The target was the AraC/XylS-type helix-turn-helix domain of EutR, a DNA-binding transcriptional activator from Salmonella typhimurium. The site was a largely helical surface that mixed hydrophobic side chains with several arginines.

Target sequence: SRAREYVLENMSEPLTVLDLCNQLHVSRRTLQNAFHAILGIGPNAWLKRIRLNAVRRELISPWSQSATVKDAAMQWGFWHLGQFATDYQQLFAEKPSLTLHQ

The binder was a nanobody, for which the model initially found no reliable pose.

Starting sequence: EVQLQASGGGFVQPGGSLRLSCAASGYIFSLFSMGWFRQAPGKEREFVSAIGIGLDPATYYADSVKGRFTISRDNSKNTVYLQMNSLRAEDTATYYCAPPLFASEYLTASQVKYWGQGTQVTVSS

All structures and binding outcomes described here were computed, and none came from an experiment.

Trial 1 introduced S30->D/K113->H into the binder's CDR1 and CDR3, where the old residues had no assignable contacts. By the model, the variant was more likely to bind, and it became the best design so far. D30 grazed target S1, while H113 lay against target I38, L39 and G40. A mostly neutral ring may suit this nonpolar patch better than a charged lysine, though either substitution could have contributed.

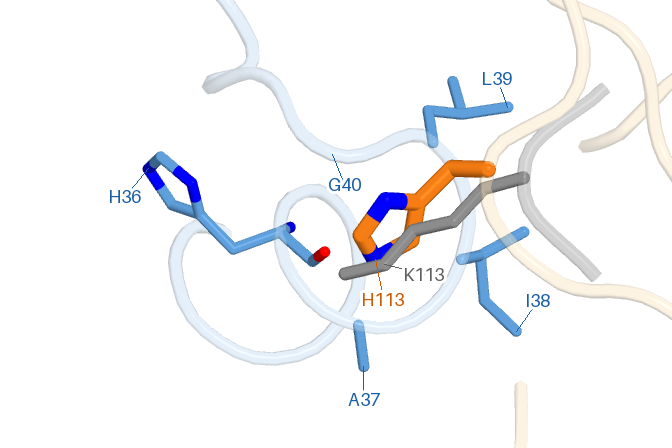
K113->H beside target I38, L39 and G40, with the old side chain gray, the new one orange and target residues blue. Each close-up shows one of several predicted models, with close polar atoms joined by dashes; the discussion ignores those that don't recur across predictions.

Trial 2 made F32->M/L55->A/Y106->W. F32 had rested on target F35, I38 and L39, and Y106 on target I60, while L55 had no lasting partner. The set was computed to be unfavorable and was dropped. No reliable pose remained, perhaps because two contacting side chains changed shape at once.

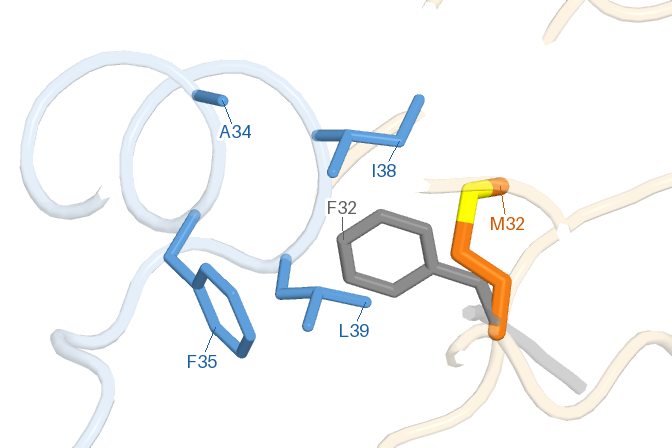
F32->M beside target F35, I38 and L39.

In trial 3, E105->N/H113->V replaced a glutamate without steady contacts and the histidine lying on target I38, L39 and G40. The pair was predicted to be severely damaging and was discarded. The model could no longer place the binder, possibly because valine was too short to cover the histidine's patch.

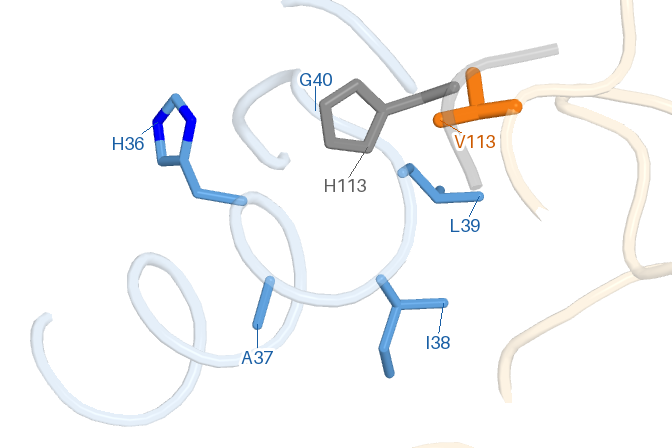
H113->V near target I38, L39 and G40.

Trial 4 tested D56->G/L101->A. D56 had no regular partner, whereas L101 touched target I41 and R49 and made a backbone hydrogen bond to target W46. The model rated the variant less likely to bind, so it was set aside. Its pose was uncertain, and alanine plausibly left empty the space that leucine had filled.

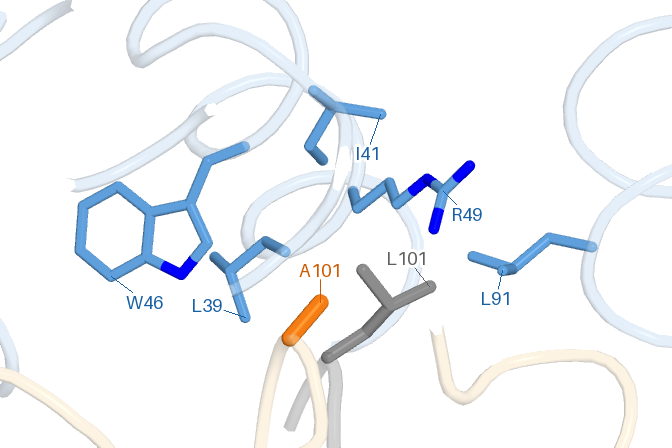
L101->A among target I41, W46 and R49.

Trial 5, D30->S/E105->P, altered a light contact with target S1 and a position with no steady contact. Computed to be unfavorable, it was not kept. The pose became unreliable, which such sparse contacts did not explain, although proline may have distorted CDR3.

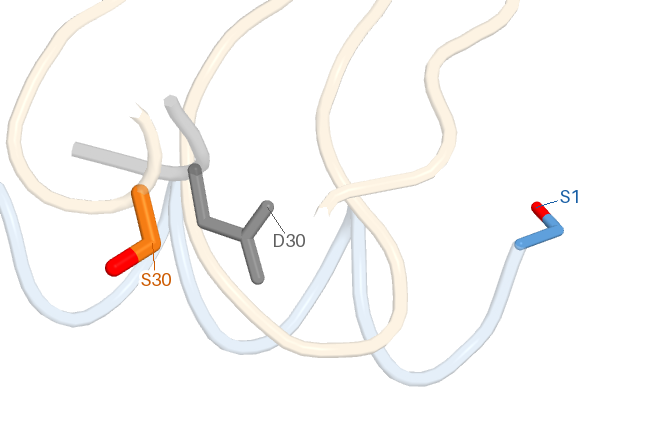
D30->S next to target S1.

Trial 6 combined F32->L/P99->W/Y114->V. F32 had covered target F35, I38 and L39, P99 had pressed on that same I38, and Y114 had brushed it and target A37. The prediction was strongly unfavorable, and the set was rejected. No dependable pose emerged, perhaps because the packing around target I38 could not absorb three changes that included a bulky tryptophan.

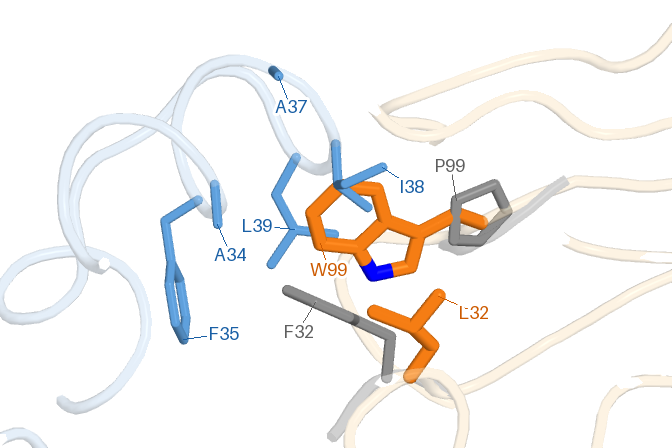
F32->L/P99->W near target F35, I38 and L39, with the variant laid onto the earlier pose.

Trial 7 made L55->Y/H113->K, replacing an unengaged leucine and the histidine on target I38, L39 and G40. By the model, this variant was much less likely to bind, and it was dropped. It had no settled pose. Together with trials 1 and 3, this suggested a preference for H113, although that position never changed alone.

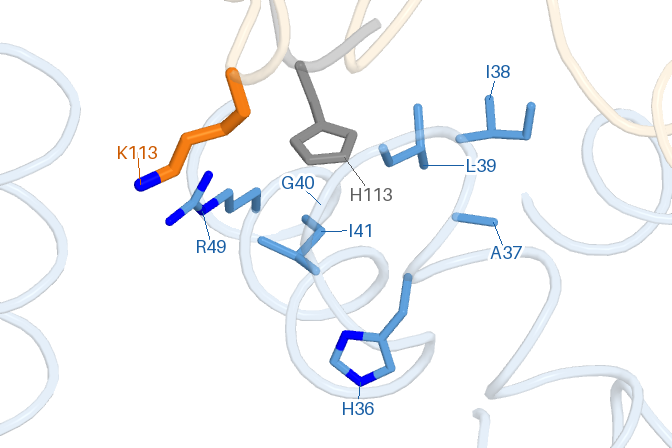
H113->K beside target I38, L39 and G40.

Trial 8 applied I28->L/F32->L/P100->V. I28 had lacked a steady partner, F32 had lain on target F35, I38 and L39, and P100 had skimmed that L39. The combination was predicted to be advantageous and became the best design so far. In a shifted pose, L28 met target A34, F35 and I38, L32 held target I38 and L39, and V100 remained marginal. Binder Y27 moved from target I38 to target L24 and V26, and binder L31 reached target R4, though L101 lost its hydrogen bond. The two new leucines apparently shared the hydrophobic patch well.

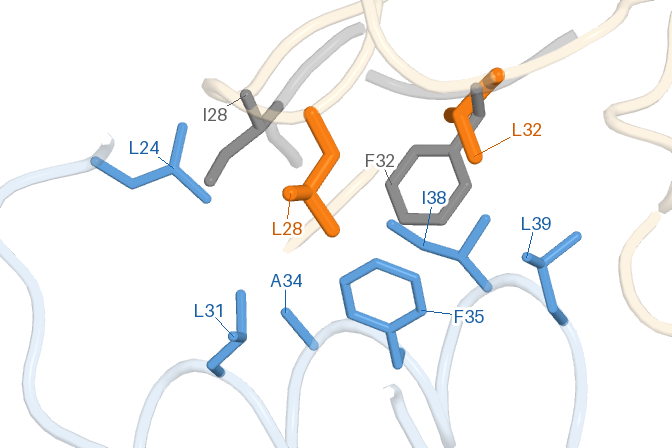
I28->L/F32->L against target A34, F35, I38 and L39.

Trial 9 tested D30->N/L32->S/Y106->H. D30 had hydrogen-bonded to the backbone of target S1 and touched target R4, L32 had covered target I38 and L39, and Y106 had grazed target R56. Predicted to be highly damaging, the set was discarded. The binder lost its defined pose, plausibly in part because a small, polar serine covers aliphatic side chains poorly.

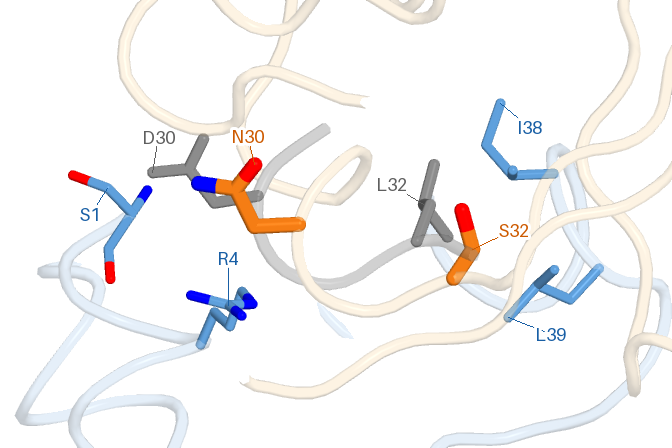
D30->N/L32->S with target S1, R4, I38 and L39.

In trial 10, Y27->L/D30->K replaced the tyrosine on target L24 and V26 and the aspartate at target S1 and R4. The result was computed to be unfavorable and was not retained. L27 only brushed the target, K30 found no steady partner, and binder L31 lost target R4. Lysine's positive charge may have been unwelcome near that arginine.

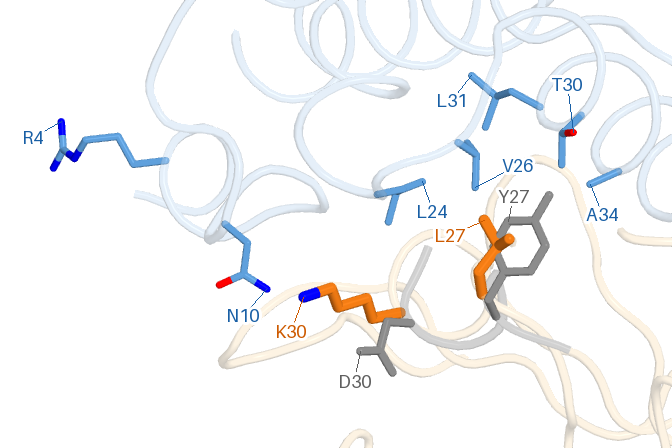
Y27->L/D30->K near target R4, L24 and V26.

Trial 11 made G54->F/L55->P in CDR2, where both old residues had skimmed target R4 and the glycine also target L8. The model judged the variant far more likely to bind, making it the best design so far. F54 nestled among target R4, V7, L8, M11, W46 and I50, and P55 met target M11, A54, R57 and W76. Binder I53 also reached target R4, and binder D56 formed a salt bridge with target R57. The likely reason was burial of a largely unused hydrophobic surface, perhaps with proline steadying the loop.

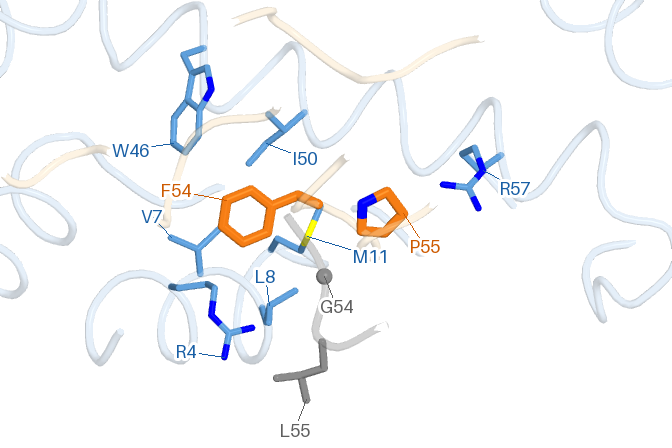
G54->F/L55->P among target V7, L8, M11, W46 and I50, with the old binder laid onto the new pose.

Trial 12 introduced L32->D/Y114->F. Both old residues had touched target I38, and L32 also target L39. The pair was computed to be very unfavorable and was rejected. No reliable pose survived, probably because burying a carboxylate against hydrocarbon is costly, though the lost tyrosine hydroxyl may also have mattered.

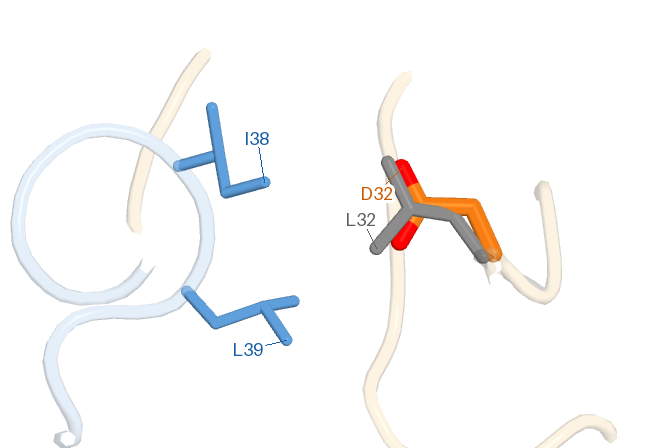
L32->D at target I38 and L39, with the variant laid onto the earlier pose.

Trial 13 made D30->S/L31->F. D30 had bonded to the backbone of target S1, and binder L31 had sat among target A3, R4, L24 and W46. Binding became much less likely by the model, and the variant was dropped. S30 touched target R4, F31 reached target V7 and L20 among others, and binder L101 gained packing. However, the S1 hydrogen bond and the salt bridge from binder D56 disappeared, as did some packing by binder P55 and F102. The larger ring may have displaced neighboring loops.

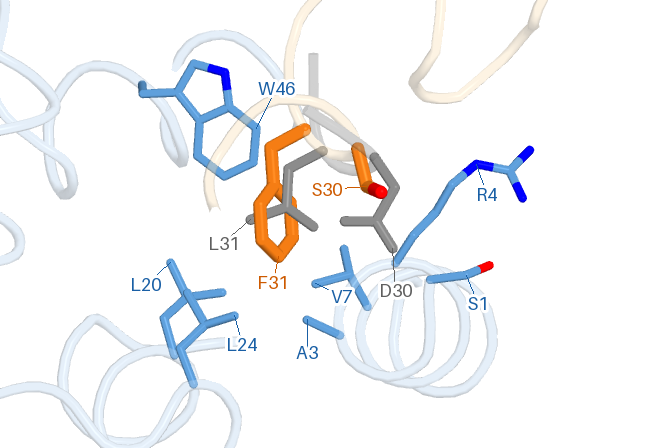
D30->S/L31->F with target S1, R4, V7, L20 and L24.

In trial 14, Y27->Q/D56->L replaced the ring on target L24 and V26 and the acid paired with target R57. This was predicted to be severely damaging and was not kept. Q27 made only glancing contact, L56 had no stable partner, and binder F54 lost target R4. Removing the salt bridge was a plausible cause.

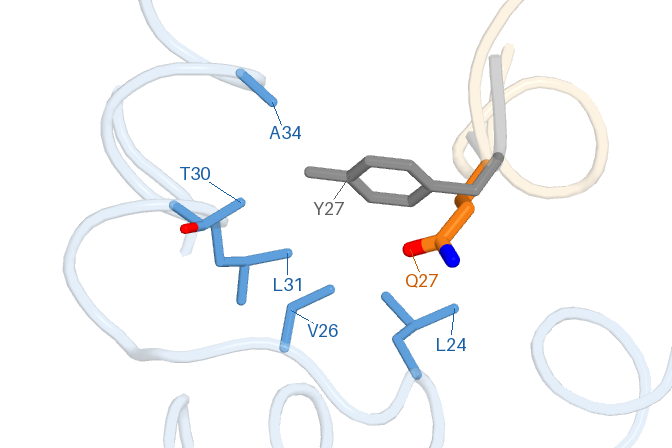
Y27->Q beside target L24 and V26.

Trial 15 tested I53->S/L101->Y, whose old residues had leaned on target R4 and R49, respectively. Computed to be favorable, the variant became the best design so far. S53 hydrogen-bonded to target R4 through both backbone and side chain. Y101 spread over target L39, I41, R49 and L91 and restored the backbone bond to target W46. Binder Y60 gained target R57, while several other packing contacts came or went. Serine probably suited the polar arginine, and tyrosine probably filled more space, but their contributions were not separated.

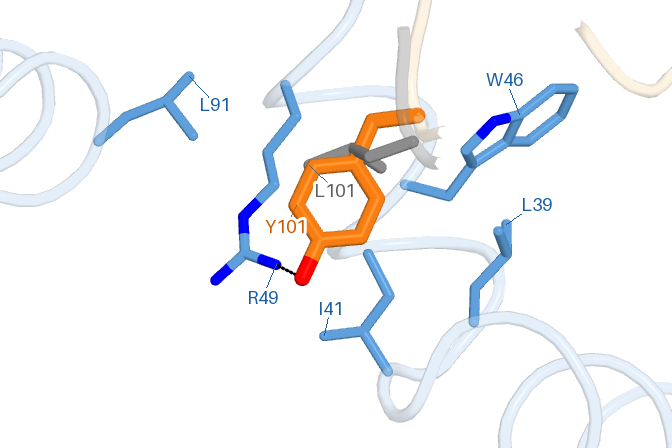
L101->Y among target L39, I41, W46, R49 and L91.

Trial 16 applied D30->Y/F102->A. D30 had hydrogen-bonded to target S1, and F102 had lain against target R49, N53, L91 and F92. The model found the variant far less likely to bind, and it was discarded. Y30 touched target L24, but A102 scarcely reached the surface. Binder Y101 lost its hydrogen bond, and binder E105 lost a salt bridge with target R57, suggesting that the phenyl ring had helped seat CDR3.

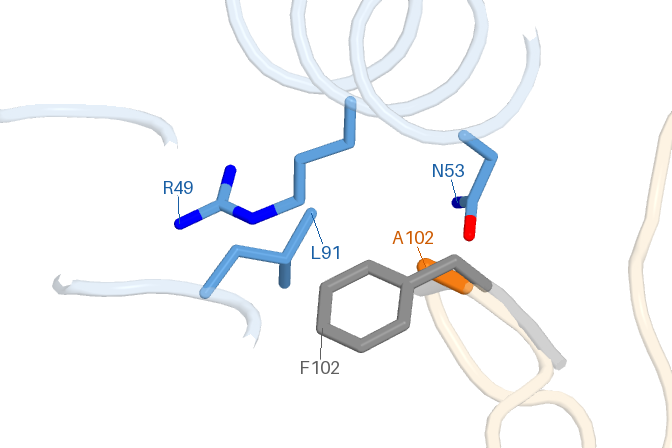
F102->A near target R49, N53 and L91, with the old binder laid onto the new pose.

Trial 17 made Y27->S/F54->I. Y27 had rested on target L24 and V26, and F54 on target V7, L8, M11, W46 and I50. The pair was predicted to be tolerated, with little change, so the best design so far stood. S27 made no steady contact and binder P55 lost target I50, yet I54 kept all of the phenylalanine's partners except M11. Neither ring seemed essential, unless opposing effects cancelled.

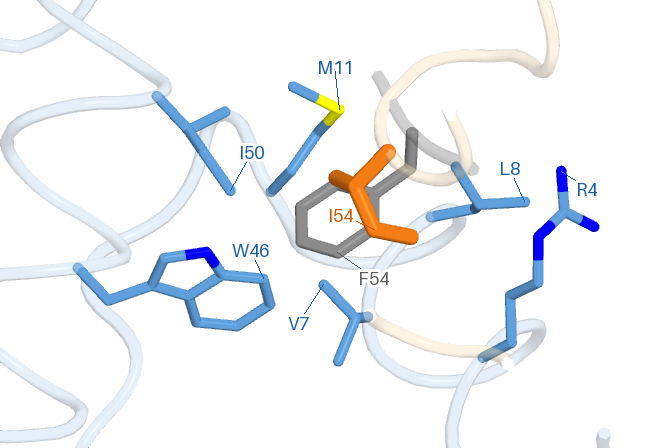
F54->I among target V7, L8, M11, W46 and I50.

The overall best design came from trial 15 and carried I28->L/S30->D/F32->L/I53->S/G54->F/L55->P/P100->V/L101->Y/K113->H. By the model, it was far more likely to bind than the start, and its interface was confidently predicted.

Final sequence: EVQLQASGGGFVQPGGSLRLSCAASGYLFDLLSMGWFRQAPGKEREFVSAIGSFPDPATYYADSVKGRFTISRDNSKNTVYLQMNSLRAEDTATYYCAPVYFASEYLTASQVHYWGQGTQVTVSS

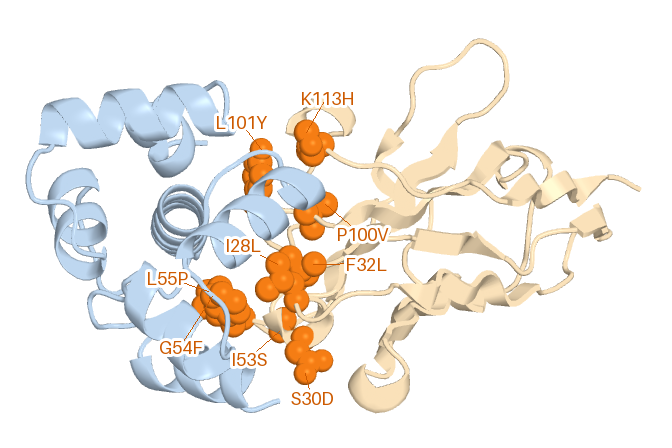
The final complex, with the target pale blue, the binder pale orange and side chains that differ from the start as orange spheres.

The predictions favored hydrophobic coverage from all three binder loops, although substitutions were always tested in groups. In CDR1, leucines at 28 and 32 suited target F35, I38 and L39. In CDR2, phenylalanine or isoleucine at 54, beside P55, covered the surface around target V7, L8, W46 and I50. In CDR3, aromatic rings at 101 and 102 lay around target R49 and L91, with H113 at target L39 and G40. Polar binder residues completed the interface: D30 at target S1, S53 at target R4, and the acids D56 and E105 near target R57. The predictions disfavored variants with serine or aspartate at binder position 32, alanine at 101 or 102, phenylalanine at 31, or replacements for D30, D56 or H113.